The target is a transglutaminase-like domain-containing protein from an unclassified Synechococcus.

Target sequence: MNYLTDHPVARRIFNAIRDRPYAWAVSSESPANNCYVKGIALLQRLGVLGYGVRGRVGEICFGDIIPAGIQSLHPSEFLPTHFWVEIWLDGGWHVLDCSYDPPLAEAGLVVNQWDSNRTCFEITKVYSQEDIIAYQMQWEDQGLLCSYFELVAPFACAFNQWLENVRVGPKLVCPEPDAQLPA

Starting binder sequence: MKISKVKKETDSDGDVMAKFLGEDGNVLASLVVLDDQFDELSEFFKGYDLDVDPEDPDNPENEKKLRELYNKVFDFKKSLVKKKPKKIRGFV

A model of the two together, with the target as the first chain:
């Protein structure tokens, strides 16, 4: 049985969430379509359709595509992580990672289809289900959130600007000037 | 629809997938839990009334019920943790 053709509603949901522009969250008050927001939406929507689904969390390697200057801005106080969804099909877990939106493929980032069965980031360590509970509880700790967002903001802003530059593509024919942010 | 029974399946990682079945045998929800959480979680959700239409995603009552269900699941999973969770260095 080819699972690619048997799940038209689930595939439509995957595509709709994938197509939302991905961003790293910059603050708790301005949430972004990051891996967690997109992954939770996918998990909820598929779970209600009756699919066996689970969330996964792992530590990541940024890889070679994301500029090293941007990667170096990530604070050493925290390990970067990724959230993705898996679906139980044909006696096995299949990866559903809808994080990167399609324009980002132009830079070589992993943009998935329903059947890609791969994560958008390289995963170097997968958390146990017990560790995922602890991970989720951190989002309820306002002091920790404040500390995290203060330290991560330079990375998140640079990464999000780079993602947007990828989306607008080669129409930039000269270097963007070092200009002040618009008012 | 009410959850009539819970089916236990062990996945390839040794984690437990708790499948909550309605009276018609359809899976109404699926949760990965720790093996020692299954019996308590299964009993807690037995008879839980999940009244959503999964093919009507624009229905605001469905969104509210989905959020309530996931919050109850998360709270229940937290309540089964016997020790304070270790701090982990990973963050989004």
């Amino acid at each position: 049985m080819n699972y690619l053709t048997d799940h038209p509603v689930a595939r439509r949901i995957f595509n709709a969430i994938r197509d939302r522009p991905y961003a790293w969250a910059v603050s708790s008050e301005s949430p972004a379509n990051n891996c967690y927001v997109k992954g939770i939406a996918l998990l909820q929507r598929l779970g209600v359709l009756g699919y066996g689904v689970r969330g996964r969390v792992g530590e990541i390697c940024f890889g070679d595509i994301i500029p090293a200057g941007i990667q170096s801005l990530h604070p050493s106080e925290f390990l970067p992580t990724h959230f993705w969804v898996e679906i139980w099909l044909d006696g096995g877990w299949h990866v559903l990672d809808c994080s990167y939106d399609p324009p980002l493929a132009e830079a070589g980032l992993v943009v998935n289809q329903w059947d890609s069965n791969r994560t958008c980031f390289e995963i170097t360590k997968v958390y146990s289900q017990e560790d995922i509970i602890a991970y989720q509880m951190q989002w309820e700790d306002q002091g920790l959130l404040c500390s995290y967002f203060e330290l991560v903001a330079p990375f998140a802003c640079a990464f999000n600007q780079w993602l947007e530059n990828v989306r607008v593509g080669p129409k930039l024919v000269c270097p963007e000037p070092d200009a002040q942010l618009p008012a | 629809m009410k959850i009539s029974k819970v089916k236990k399946e062990t996945d390839s990682d040794g984690d437990v997938m708790a499948k909550f079945l309605g009276e018609d045998g359809n899976v109404l929800a699926s949760l990965v839990v720790l093996d020692d959480q299954f019996d308590e979680l299964s009993e807690f959700f037995k008879g839980y009334d999940l009244d959503v239409d999964p093919e009507d995603p624009d229905n605001p009552e469905n969104e509210k019920k989905l959020r309530e269900l996931y919050n109850k699941v998360f709270d229940f999973k937290k309540s089964l943790v016997k020790k304070k969770p270790k701090k982990i260095r990973g963050f989004v």

All structures and effects on binding described here are computed, and none has been tested experimentally.

## Round 1: positions 11 and 30

Changing the binder's aspartate 11 and serine 30 to alanine is expected to strengthen binding. Ala11 gives up a salt bridge to the target's Arg54 and a hydrogen bond to its Trp93, but still rests against Trp88 and Trp93. Ala30 gains a backbone hydrogen bond with the target's Gly47 and contact with Gly50. Either change could be responsible, and both are carried forward.

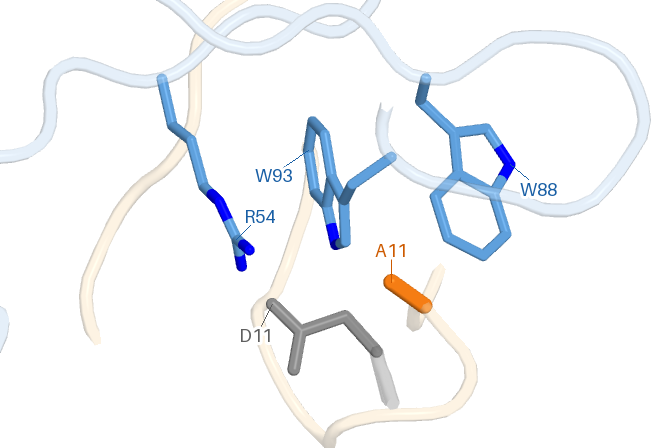
Aspartate 11 to alanine, with the old side chain gray, the new one orange and the target's Arg54, Trp88 and Trp93 blue. The close-ups each come from a single predicted structure, whose polar contacts are dashed; the text follows the consensus of the predictions, so the two can differ.

## Round 2: position 11

With alanine 11 changed to arginine, the binder is predicted to hold the target far more loosely. No reliable complex emerges. A long, positive side chain probably fits poorly against the target's two tryptophans and near its Arg54.

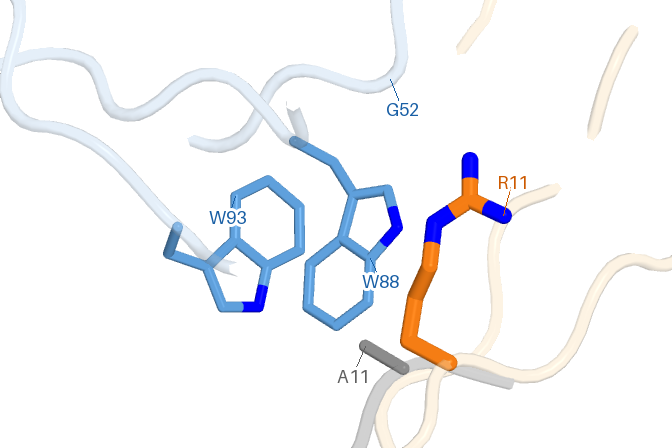
Alanine 11 to arginine, by the target's Gly52, Trp88 and Trp93.

## Round 3: positions 19, 86, 88 and 89

In models, a variant combining lysine 19 to alanine, lysine 86 to glutamine, isoleucine 88 to valine and arginine 89 to glutamate binds far less favorably than the running best. Its placement is uncertain. Shortening the binder's Ile88 may weaken packing on the target's Tyr127 and Tyr135, though losing three positive charges could also matter.

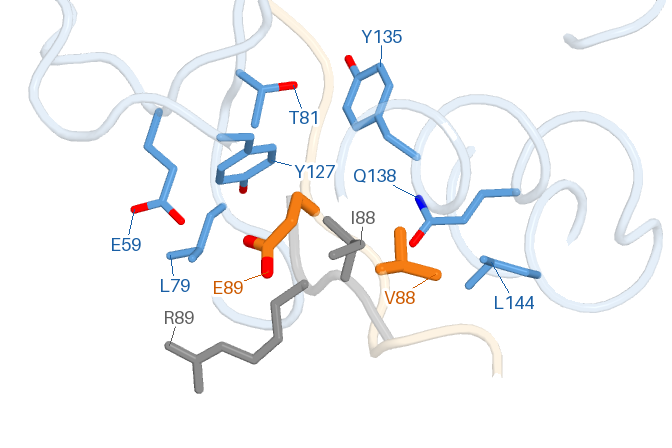
Isoleucine 88 to valine and arginine 89 to glutamate, overlaid on the earlier pose near the target's Leu79, Tyr127 and Tyr135.

## Round 4: position 70

Tyrosine 70 to phenylalanine is predicted to enhance affinity greatly. The ring, on the binder's second helix, keeps its contacts with the target's Leu43 and Gln44 and adds Gly47 and Val48. Removing the hydroxyl probably lets it settle against this largely nonpolar patch. Phe70 joins the running best.

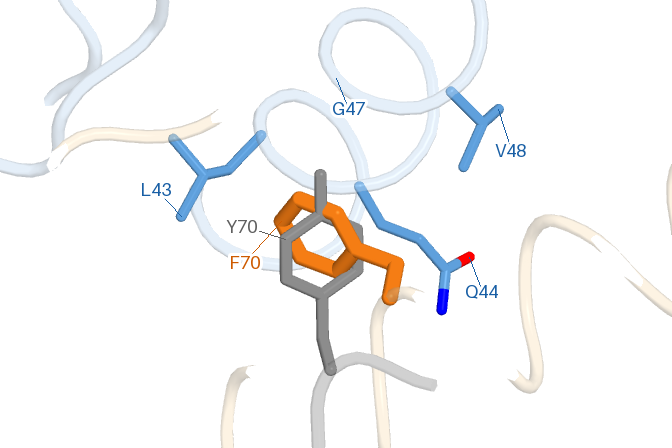
Tyrosine 70 to phenylalanine, beside the target's Leu43, Gln44, Gly47 and Val48.

## Round 5: positions 67 and 91

There is reason to expect much weaker binding from arginine 67 to asparagine together with phenylalanine 91 to lysine. Asn67 only grazes the target's Gln44, where arginine packed. In the binder's tail, Phe91 lay among the target's Phe78, Trp139, Leu144, Leu145 and Tyr148, whereas lysine finds no lasting contact. Offering a charge to this hydrophobic pocket is the likelier cause.

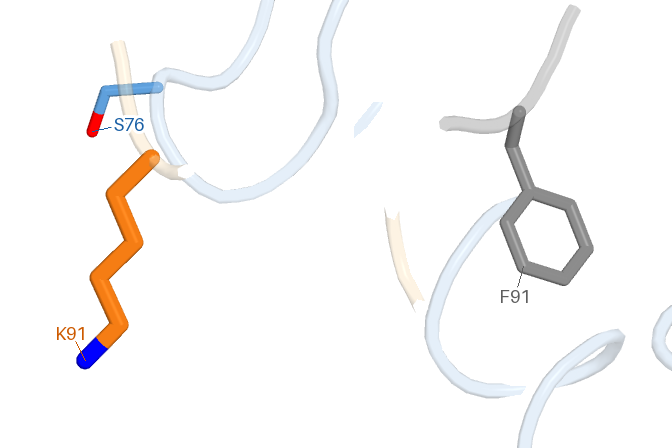
Phenylalanine 91 to lysine near the target's Ser76, with the old binder overlaid on the new pose.

## Round 6: positions 32, 87, 88 and 91

Valine 32 to arginine, lysine 87 to arginine, isoleucine 88 to serine and phenylalanine 91 to isoleucine together give a far looser predicted hold. No dependable pose remains. Two nonpolar contacts in the tail shrink, while position 32 brings a positive charge toward the target's Arg54, so several causes are plausible.

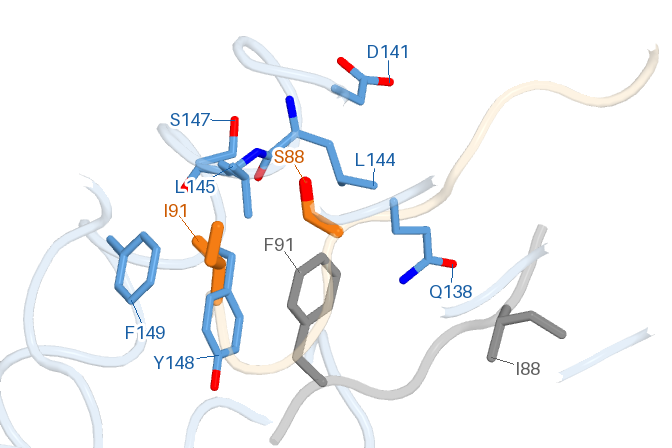
Phenylalanine 91 to isoleucine and isoleucine 88 to serine, overlaid on the earlier pose near the target's Gln138, Leu144 and Tyr148.

## Round 7: positions 67 and 92

The modeled variant with arginine 67 to serine and valine 92 to isoleucine binds less favorably than the running best. Ile92 extends valine's contact with the target's Cys35 to Tyr36, Tyr135 and Trp139. However, Ser67 scarcely reaches the target's Gln44, and the binder's Phe70 slips off Gly47 and Val48. The losses along the helix may outweigh the gains at the tail.

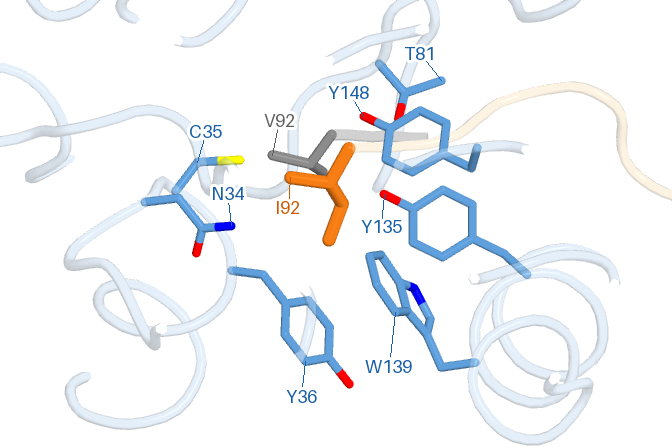
Valine 92 to isoleucine, among the target's Cys35, Tyr36, Tyr135 and Trp139.

## Round 8: position 29

Alanine 29 to leucine raises the predicted affinity. From the binder's third strand, leucine packs against the target's Val48, which alanine only brushed, and the binder's Pro54 now meets Val48 too. Fuller cover of this nonpolar side chain probably explains the gain. Leu29 is kept.

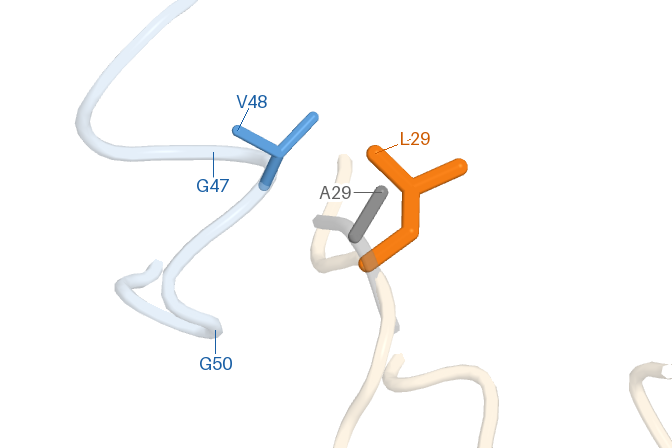
Alanine 29 to leucine, beside the target's Gly47, Val48 and Gly50.

## Round 9: position 92

Valine 92 to isoleucine, now alone, is expected to leave binding about the same. In this running best, valine already reaches the target's Cys35, Tyr36, Tyr135 and Trp139, so the extra carbon seems to add little. This hints that Ser67 was the liability in round 7, although the background differs. Valine stays.

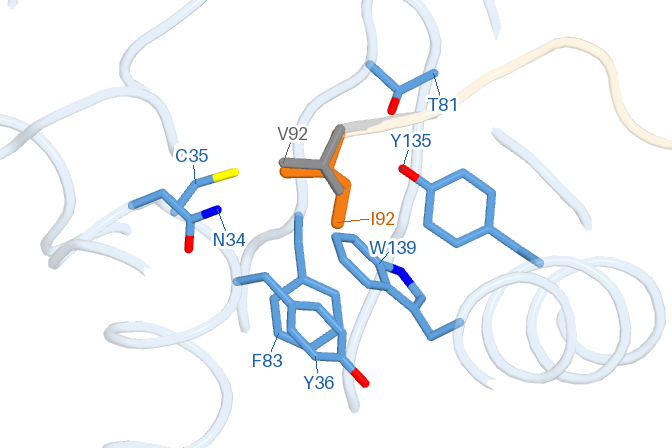
Valine 92 to isoleucine, near the target's Cys35, Tyr36, Tyr135 and Trp139.

## Round 10: positions 19 and 54

With lysine 19 to isoleucine and proline 54 to methionine, the binder is predicted to grip much more loosely. Neither new residue stays in contact with the target. Lys19 had been marginal, but the binder's Pro54 lay against the target's Val48 and Leu49, and losing that loop contact may be the greater cost.

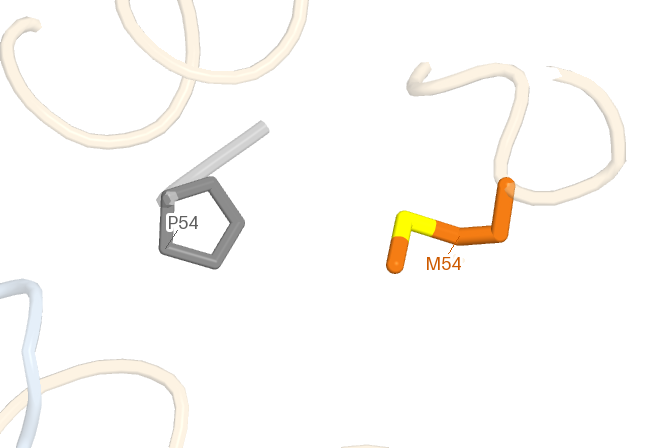
Proline 54 to methionine, with the old binder overlaid on the new pose and no target residue near enough to draw.

## Round 11: positions 13, 29, 66 and 74

Models show far less favorable binding for aspartate 13 to lysine, leucine 29 to alanine, leucine 66 to tyrosine and phenylalanine 74 to asparagine combined. Lys13 forfeits a salt bridge with the target's Arg54, and Ala29 reverses round 8. Asn74 loses the ring's packing on the target's Gln136, Met137 and Glu140, while Tyr66 still meets Val48. The blame cannot be apportioned.

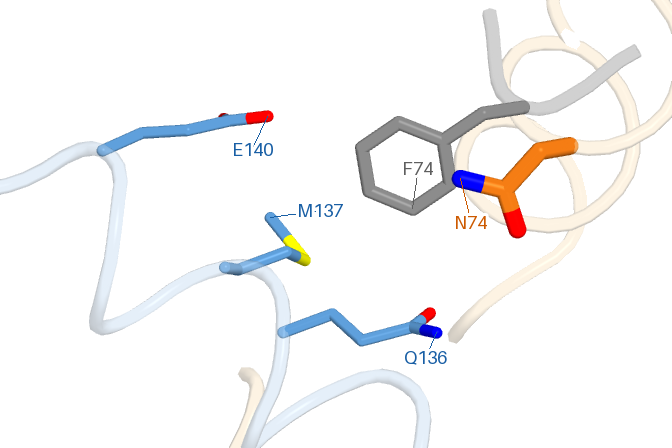
Phenylalanine 74 to asparagine, facing the target's Gln136, Met137 and Glu140.

## Round 12: positions 15 and 92

Aspartate 15 to glutamate with valine 92 to alanine is predicted to be roughly neutral for affinity. Glu15 preserves a salt bridge to the target's Arg54 and also reaches Gln129. Ala92 trades valine's contacts for the target's Asn34 and His82. Both changes may be harmless, or they may cancel, and neither is kept.

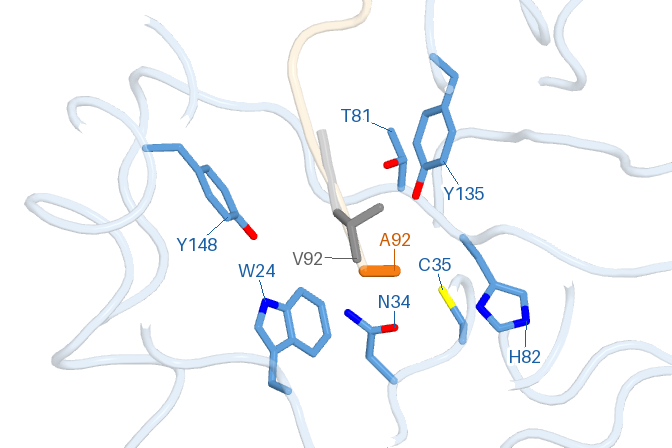
Valine 92 to alanine, near the target's Asn34, Cys35 and His82.

## Round 13: positions 67 and 89

Arginine 67 to asparagine with arginine 89 to lysine is expected to make binding neither stronger nor weaker. Asn67 forms a hydrogen bond to the target's Gln44, where arginine no longer had a lasting contact. Lys89 preserves a backbone bond with the target's Leu79. Neither is adopted, but the tolerance of Asn67 further implicates Lys91 in round 5.

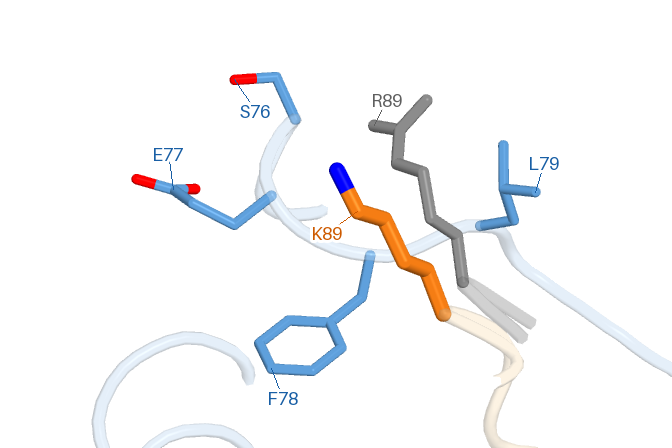
Arginine 89 to lysine, alongside the target's Ser76, Phe78 and Leu79.

## Round 14: position 17

Methionine 17 to tyrosine loosens the predicted hold sharply, leaving no credible complex. Methionine, on the binder's second strand, lay against the target's Gly52 and Trp88. A rigid ring with a hydroxyl is probably too bulky for that space.

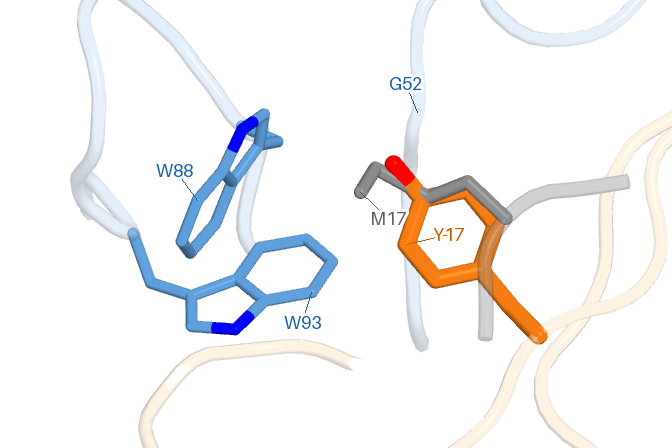
Methionine 17 to tyrosine, by the target's Gly52, Trp88 and Trp93.

## Round 15: positions 17, 54, 57 and 92

In the modeled complex, methionine 17 to isoleucine, proline 54 to valine, proline 57 to leucine and valine 92 to asparagine together bind more favorably than the running best. Ile17 adds contact with the target's Trp93. Val54 retains the target's Val48 but loses Leu49, while Leu57 now covers both. Asn92 exchanges much of valine's nonpolar packing for hydrogen bonds to the target's Tyr22, His82 and Thr81 backbone. No change can be credited alone, and all four are carried forward.

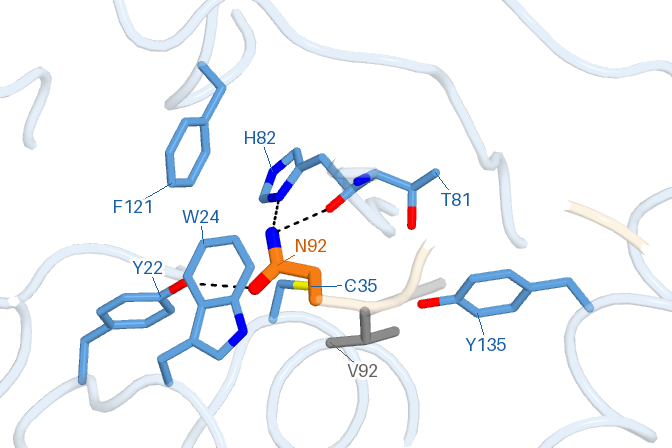
Valine 92 to asparagine, among the target's Tyr22, Trp24, Thr81 and His82.

## Round 16: position 33

Valine 33 to leucine lowers the predicted affinity. Neither side chain steadily touches the target, so direct contacts do not explain it. The binder's Val27 and Leu29 lose their packing on the target's Gly50 and Val48, perhaps through a shift in the strand. Valine stays.

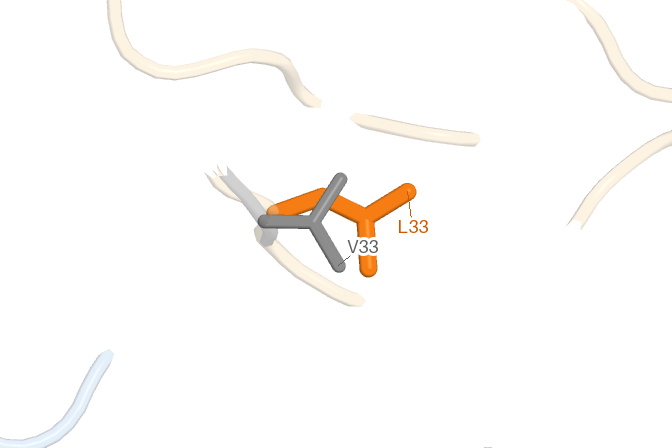
Valine 33 to leucine, with no target residue close enough to draw.

## What the target asks of a binder

The best design overall comes from round 15 and is predicted to bind far better than the starting one.

Final binder sequence: MKISKVKKETASDGDVIAKFLGEDGNVLLALVVLDDQFDELSEFFKGYDLDVDVEDLDNPENEKKLRELFNKVFDFKKSLVKKKPKKIRGFN

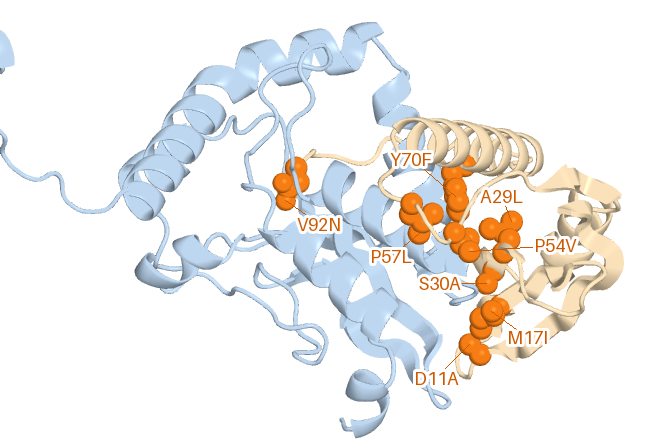
The final complex, with the target pale blue, the binder pale orange and side chains that differ from the start as orange spheres.

The predictions favor nonpolar cover for the target's Leu43 to Leu49 stretch, above all the binder's Phe70 and Leu29, accompanied by Val54, Leu57 and Leu66. Against the target's Trp88 and Trp93 they favor compact aliphatic residues, namely Ala11, Ile17 and Val32, with acidic residues at binder positions 13 and 15 to meet its Arg54.

The binder's Phe74 lies on the target's Met137, and its tail keeps Ile88 against Tyr127 and Tyr135 and an aromatic Phe91 in the pocket formed by Trp139, Leu144, Leu145 and Tyr148. Binder position 92 is more permissive, with asparagine supplying hydrogen bonds in the best design.

The models argue against arginine at binder position 11, tyrosine at 17 and leucine at 33. Less certainly, since these came in combinations, they disfavor positive charge at 13, 32 or 91 and smaller side chains at 74, 88 or 91.